# Mutating a minibinder against 3-hydroxydecanoyl-[acyl-carrier-protein] dehydratase

The surface covered by the binder consisted mostly of beta strands, bordered by loops and a short helical stretch. It belonged to 3-hydroxydecanoyl-[acyl-carrier-protein] dehydratase from Pseudomonadota, an enzyme of bacterial fatty acid synthesis. All structures and binding effects described here were computed, not measured.

Target sequence: MLMFDRITHISEGGGASGKGEIIAELDIKPDLWFFNCHFETDPVMPGCLGLDAMWQLIGFHLGWLGGPGRGRALGSGEVKFSGQVTPDAKLLTYRIDLRRVIQRKLYMGIGDGRMDVDGKEIYHAKSLRVGLFTSTENF

Starting sequence of the 69-residue minibinder: SLIILELQSVDEVFEDDGIVFAALEFEDNNGETLYEWGYNKPIIEDGKIFIDTSFEYKGQRFDKRVQVN

Structure prediction before any mutation:
């Protein structure tokens, strides 16, 4: 399930390390599906969906580079969540800075991510790791 | 039928945040090649570095200890 509406920037040599950058956005609306199931009386976006979105973005970047196969999250380092996304927010922005990209028989990307709500950082994750797998048995 | 994997190569060995990564190449008993990322905390024995890796391939679970140095 995609947790972003659009990719607004993608580069092979951008970002803080010069190893790639990807930026995506999600328009927040009160009727988004996760507000109804998490939770009716106190709707907030689950933090795990932000992490999943960041892994998806690294996987997208690897596929954009020409990597074959399907992405699998291979963990993360530190994750900090310092705010909530409620239905009255307007915009989520995800920013990924890649620090290592391996493009051999197997592709792997390692990067750092942040999620901003209405321009304010509320989530960051270090060492997000995604590998592409060509012999997947599916999850 | 039983799948048997033989390790053919270990490449792209590196460490990130205490986890050792390696690109692993296996050949199965039908002559097909499997490429798989191995990643785990390193196990050090007498100057040799190993990682334990587990994965599913063709409906079968595999647990391998792979030397990476």
């Amino acid at each position: 399930m995609l947790m972003f509406d659009r990719i607004t920037h993608i580069s092979e040599g951008g970002g803080a390390s010069g190893k790639g950058e990807i930026i995506a956005e999600l328009d927040i609306k009160p009727d988004l599906w996760f507000f109804n199931c998490h939770f009716e009386t106190d709707p907030v976006m689950p933090g795990c969906l932000g992490l999943d979105a960041m892994w998806q973005l690294i996987g997208f970047h690897l596929g954009w580079l020409g990597g074959p196969g399907r992405g699998r999250a291979l963990g993360s380092g530190e994750v900090k969540f310092s705010g909530q996304v409620t239905p009255d927010a307007k915009l989520l922005t995800y920013r990924i800075d890649l620090r290592r990209v391996i493009q051999r028989k197997l592709y792997m990307g390692i990067g750092d991510g942040r999620m901003d709500v209405d321009g304010k950082e509320i989530y960051h994750a270090k060492s997000l790791r995604v590998g592409l797998f060509t012999s997947t048995e599916n999850f | 039928s039983l799948i048997i994997l033989e390790l053919q190569s270990v490449d792209e060995v590196f460490e990130d945040d205490g986890i050792v990564f390696a690109a692993l190449e296996f050949e199965d008993n039908n002559g097909e090649t499997l490429y798989e990322w191995g990643y785990n905390k390193p196990i050090i024995e007498d100057g040799k570095i190993f990682i334990d890796t587990s994965f599913e391939y063709k409906g079968q679970r595999f647990d391998k200890r792979v030397q990476v140095n």

Each candidate carried one mutation in the working design, meaning the best binder so far. At first this was the starting sequence, which could not be placed on the target with confidence.

## The binder's loops and its fourth and sixth strands

Compared with the working design, p.Lys58Gly produced equivalent predicted binding. The original loop lysine had no reliable contacts to compare, and the glycine only grazed target Phe139. Removing a long, positively charged side chain brought no evident benefit, and the mutation was set aside.

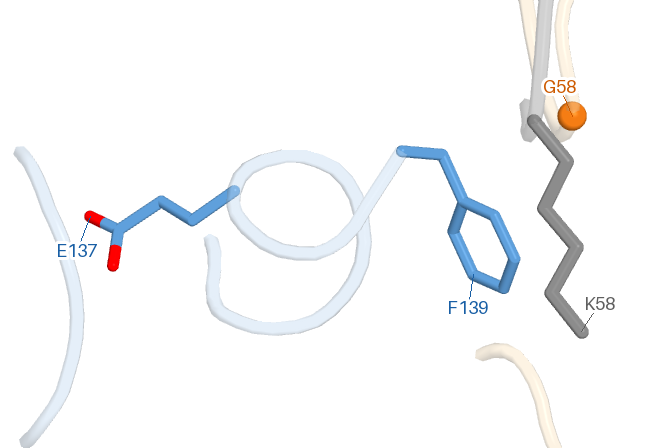
The p.Lys58Gly site near target Glu137 and Phe139, with the old side chain in gray, the new residue in orange and target residues in blue. Throughout, dashed lines are the polar contacts of just the one model drawn; the text follows the consensus of the predictions, so the two can differ.

The mutation p.Tyr35Val probably left the binder holding the target just as tightly, according to the prediction. In place of the fourth-strand tyrosine, whose position was uncertain, valine rested against target Lys105 and Leu106. A small hydrophobic group can suit leucine and the carbon stem of lysine, but this contact gave no advantage, so Tyr35 stayed.

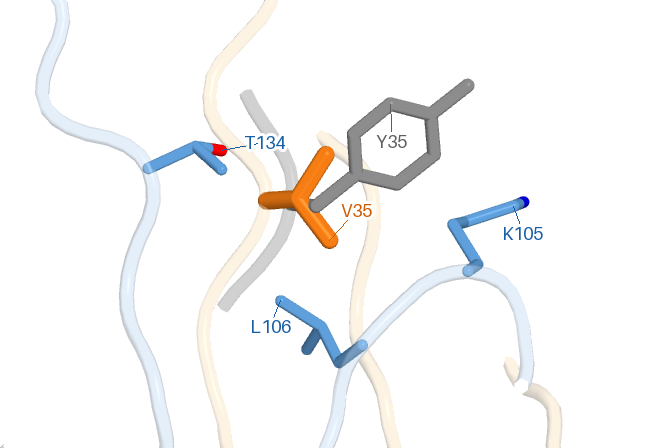
The p.Tyr35Val site with target Lys105, Leu106 and Thr134.

With p.Leu34Ser, computed binding came out about equal to that of the working design. This fourth-strand position went from hydrophobic to small and polar. Neither version had a dependable placement on the target, so contacts could not explain the result, and Leu34 was retained.

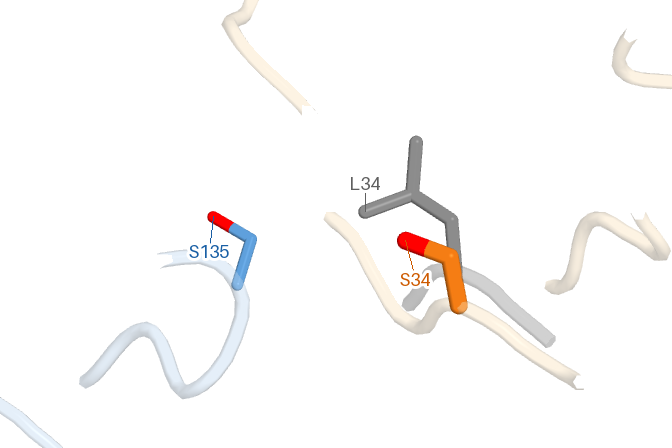
The p.Leu34Ser site with target Ser135.

Set against the working design, p.Tyr57Asn gave similar modelled binding. A short amide replaced an aromatic ring in the sixth strand, and the binder's orientation remained unresolved. The mutation was dropped.

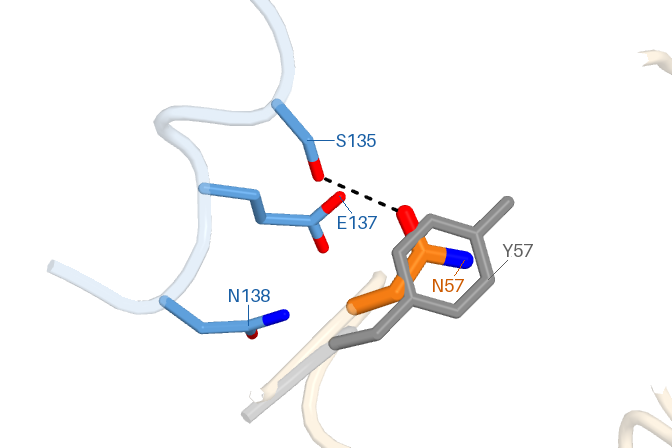
The p.Tyr57Asn site with target Ser135, Glu137 and Asn138.

After p.Glu12Ile, the binder was expected to hold on about as tightly as before. Trading a loop's negative charge for a branched hydrocarbon did not settle where the binder sat, so Glu12 was kept. A tie between two uncertain complexes said little about what this residue might do in a well-defined one.

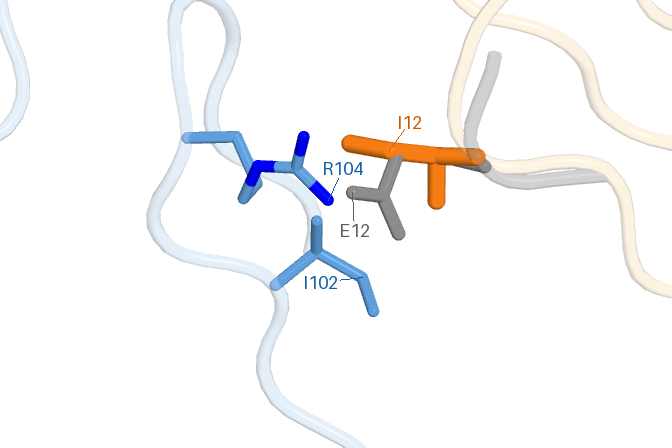
The p.Glu12Ile site with target Ile102 and Arg104.

With p.Thr53Ser, predicted binding was roughly level with the working design. The mutation preserved a hydroxyl and removed a methyl group in the sixth strand. No trustworthy contacts emerged for either residue, and threonine remained.

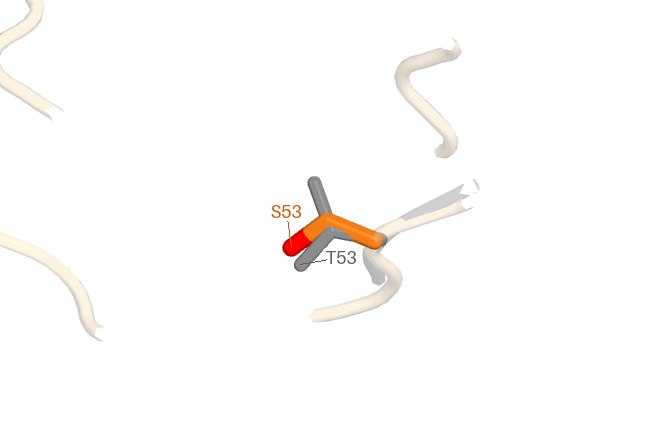
The p.Thr53Ser site, with no target residue close enough to be drawn.

Relative to the working design, p.Glu56Asp yielded much the same computed affinity. This sixth-strand side chain became shorter while staying negative, and the complex was ill defined both before and after. The candidate was not carried forward.

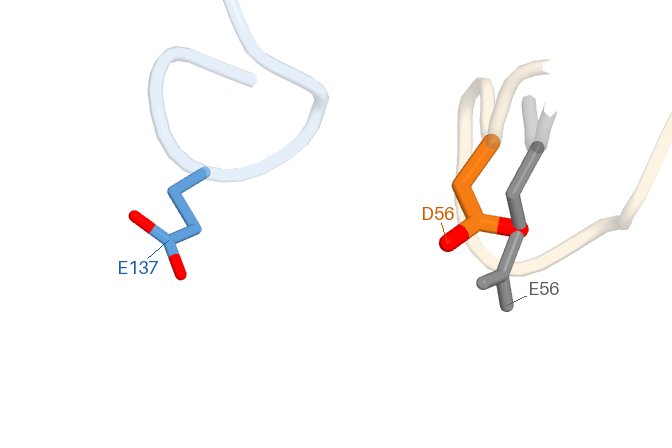
The p.Glu56Asp site with target Glu137.

At the same position, p.Glu56Lys was predicted to leave the binder holding the target more tightly. Whereas the glutamate could not be placed reliably, lysine lightly brushed target Ser135, Glu137 and Asn138. It formed no salt bridge, so a plausible explanation was relief of repulsion from target Glu137, which aspartate would not have provided. This candidate became the working design.

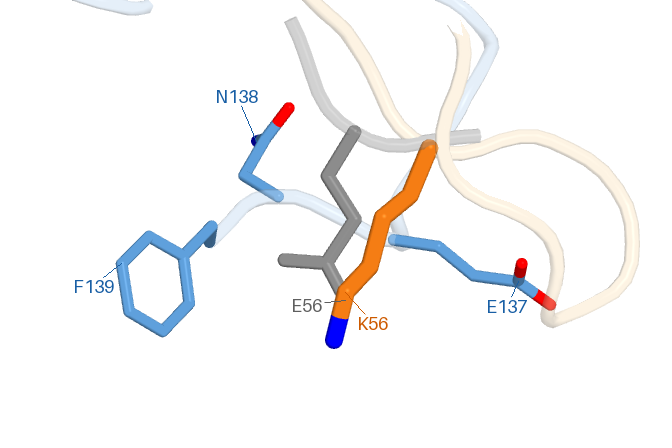
The p.Glu56Lys site with target Glu137, Asn138 and Phe139.

## The binder's seventh and second strands

With p.Gln67Glu, modelled binding came out about equal to that of the new working design. Neither the seventh-strand amide nor the acid replacing it made lasting contact with the target. The added charge apparently had no partner there, and Gln67 was kept.

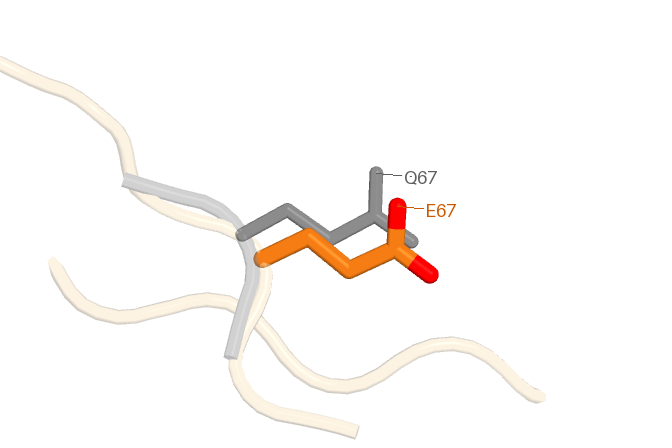
The p.Gln67Glu site, with no target residue near enough to show.

Compared with the working design, p.Asp16Glu produced tighter predicted binding. In the binder's second strand, aspartate had lain against target Ile110 and formed a salt bridge with target Arg129. Glutamate instead paired with target Arg99 and hydrogen-bonded to target Ser127, while packing against both Ile110 and Arg129.

Since the charge was unchanged, the gain most likely came from reach. One extra methylene group could carry the carboxylate to different polar partners while leaving the stem against the target surface. Glu16 joined Lys56 in the working design.

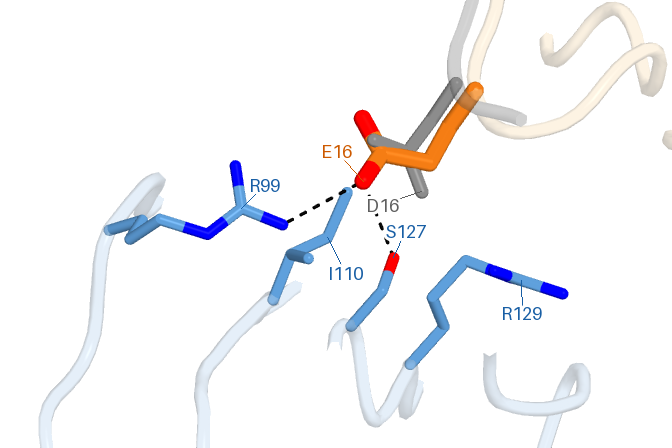
The p.Asp16Glu site with target Arg99, Ile110, Ser127 and Arg129.

## The target loop around Leu106

The mutation p.Ala23Ile was expected to leave the binder gripping the target far more tightly. Alanine, in the third strand, had scarcely reached target Leu106, whereas isoleucine pressed against both that leucine and target Arg104. Elsewhere, binder Trp37 gained a hydrogen bond to the backbone of target Leu132.

The larger hydrocarbon probably filled space beside the leucine and the nonpolar stem of the arginine, and may have helped seat the neighboring strand as well. Ile23 was carried forward with Glu16 and Lys56.

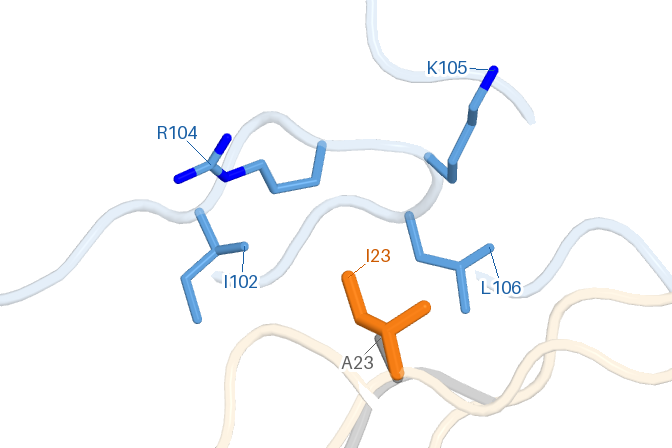
The p.Ala23Ile site with target Ile102, Arg104, Lys105 and Leu106.

With p.Ile23Leu, computed binding came out on a par with this working design. Leucine met target Arg104 and Leu106, as isoleucine had. Binder Trp37 also picked up contact with target Gly131, and the backbone of binder Lys58 hydrogen-bonded to target Glu137, without a net gain. The site seemed to depend more on hydrophobic bulk than on where the side chain branched. Ile23 stayed.

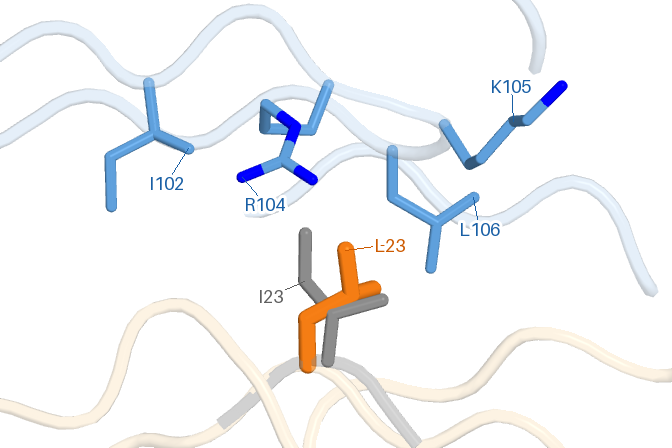
The p.Ile23Leu site with target Ile102, Arg104, Lys105 and Leu106.

## The target's C-terminal end and the binder's surrounding surface

Against the working design, p.Lys56Asn gave equivalent predicted binding. By this stage the lysine lay against target Phe139, while asparagine only skimmed target Ser135. Neither the positive charge nor that packing appeared essential. This fitted the idea that losing the acid had been the useful change at binder position 56, although asparagine was tested in a different background. Lys56 was retained.

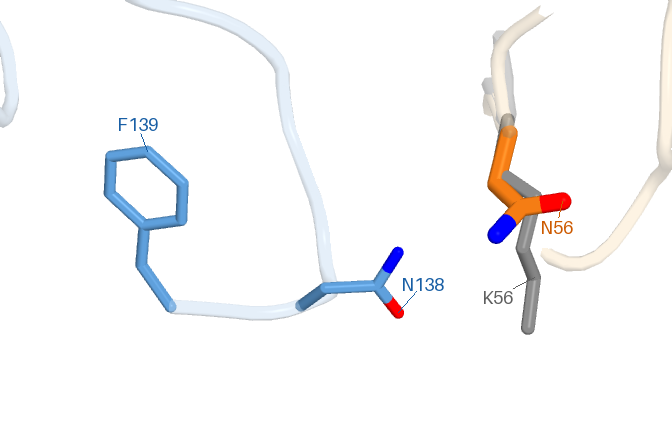
The p.Lys56Asn site with target Asn138 and Phe139.

In the models, p.Asn30Glu probably left the binder attached just as tightly. This loop position had no persistent target partner as either an amide or an acid. The hydrogen bond from the backbone of binder Lys58 to target Glu137 appeared again, still without an evident benefit, and the mutation was not adopted.

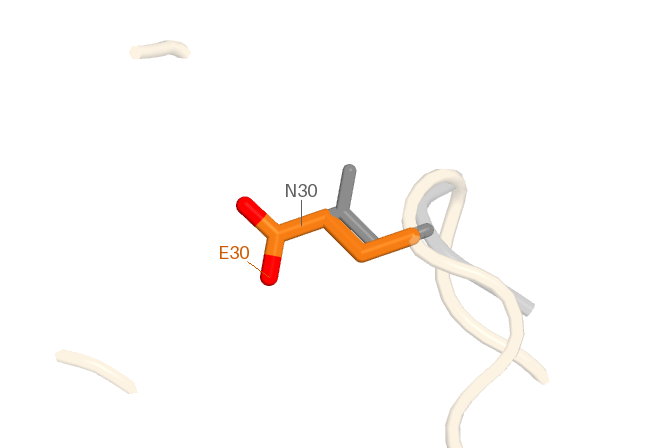
The p.Asn30Glu site, with no target residue within drawing distance.

With p.Gln8Glu, predicted affinity came out close to that of the working design. Neither residue at this first-strand position engaged the target consistently, though the same backbone bond from binder Lys58 returned. As at binder positions 30 and 67, an acid added away from the contact surface seemed to matter little. Gln8 remained.

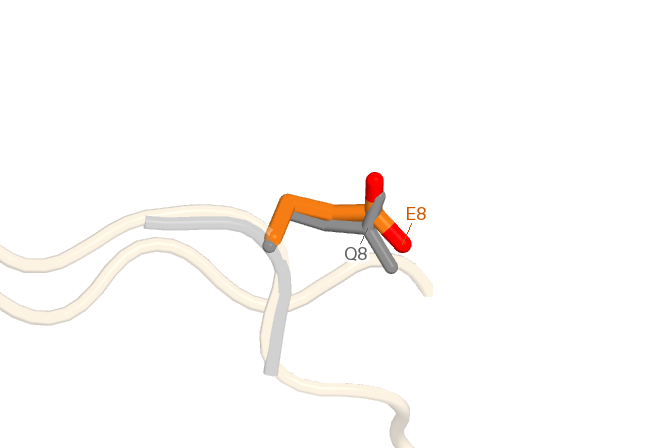
The p.Gln8Glu site, with no target residue close enough to appear.

## The target strands around Leu74 and Phe133

Compared with the working design, p.Tyr39Val produced looser predicted binding. The fourth-strand tyrosine had covered target Leu74 and Phe133, but valine made only glancing contact with Leu74. Further away, binder Phe14 lost its packing against target Met108, binder Glu16 lost its hydrogen bond to target Ser127, and binder Trp37 lost its bond to the backbone of target Leu132.

A new salt bridge between binder Glu16 and target Arg100 did not make up the difference. The aromatic ring probably spanned a gap too wide for valine and helped hold the rest of the interface in position. Tyr39 was kept.

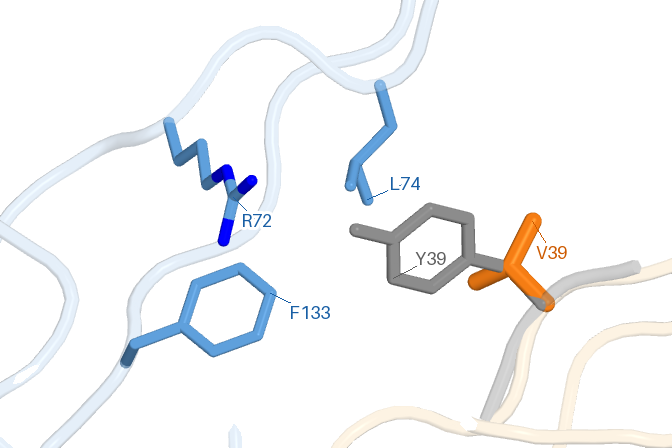
The p.Tyr39Val site with target Arg72, Leu74 and Phe133.

The mutation p.Trp37Tyr was predicted to leave the binder holding the target far less tightly. Tryptophan, also in the fourth strand, had nestled among target Ile102, Leu106, Tyr107, Met108 and Phe133, with hydrogen bonds to the backbones of target Tyr107 and Leu132. Tyrosine preserved those bonds and the packing against Leu106, Tyr107 and Met108, but exchanged Ile102 and Phe133 for target Leu74, Gly131 and Leu132.

Binder Ile23 also parted from target Arg104, and binder Tyr39 from target Phe133. Keeping an aromatic ring and the hydrogen bonds was therefore not enough. The broader indole of tryptophan likely fitted this hydrophobic patch in a way that let its neighbors pack too. Trp37 stayed.

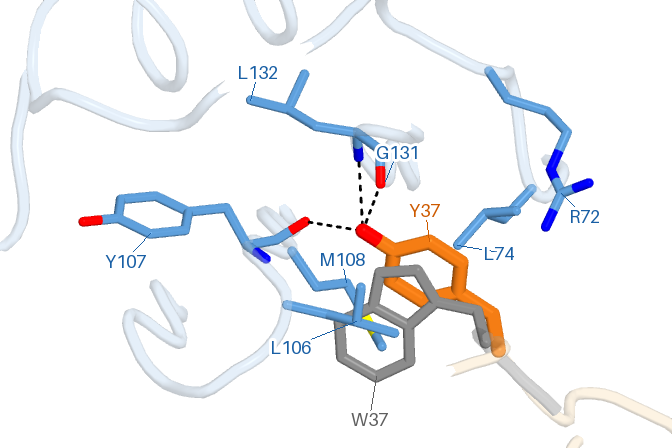
The p.Trp37Tyr site with target Leu74, Leu106, Tyr107, Met108, Gly131 and Leu132.

## The interface as a whole

The best design overall combined p.Glu56Lys, p.Asp16Glu and p.Ala23Ile. Its predicted binding was far stronger than that of the starting design, and its interface was modelled with confidence.

Final sequence: SLIILELQSVDEVFEEDGIVFAILEFEDNNGETLYEWGYNKPIIEDGKIFIDTSFKYKGQRFDKRVQVN

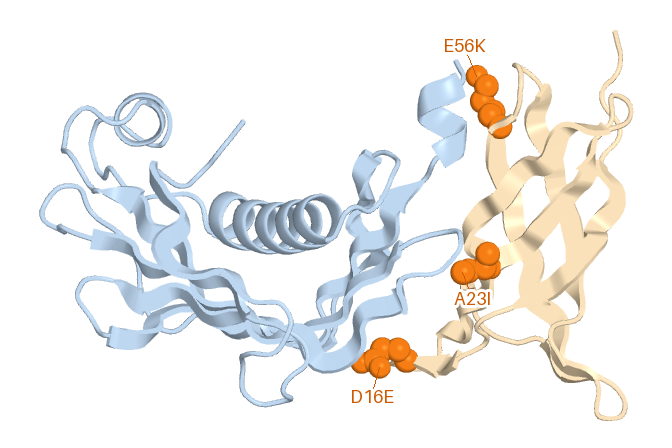
The whole final complex, with the target in pale blue, the binder in pale orange and the side chains that differ from the start as orange spheres.

The predictions favored a hydrophobic center built on tryptophan at binder position 37, tyrosine at 39, and isoleucine or leucine at 23. Binder Phe14, Phe21 and Tyr35 extended this packing, and binder Glu36 met target Phe133 and Ser135, although none of these was varied in the final interface.

Around that center, the models favored acids facing the target's arginines, especially glutamate at binder position 16, which reached target Arg99 and Ser127. Binder Glu12 and Asp17 paired with target Arg104 and Arg129, respectively, but their individual contributions were not established. Near target Glu137, binder position 56 accepted lysine or asparagine.

The predictions argued against an acid at binder position 56 and against the smaller side chains tried at 16, 23, 37 and 39. They offered no reward for adding negative charge away from the interface.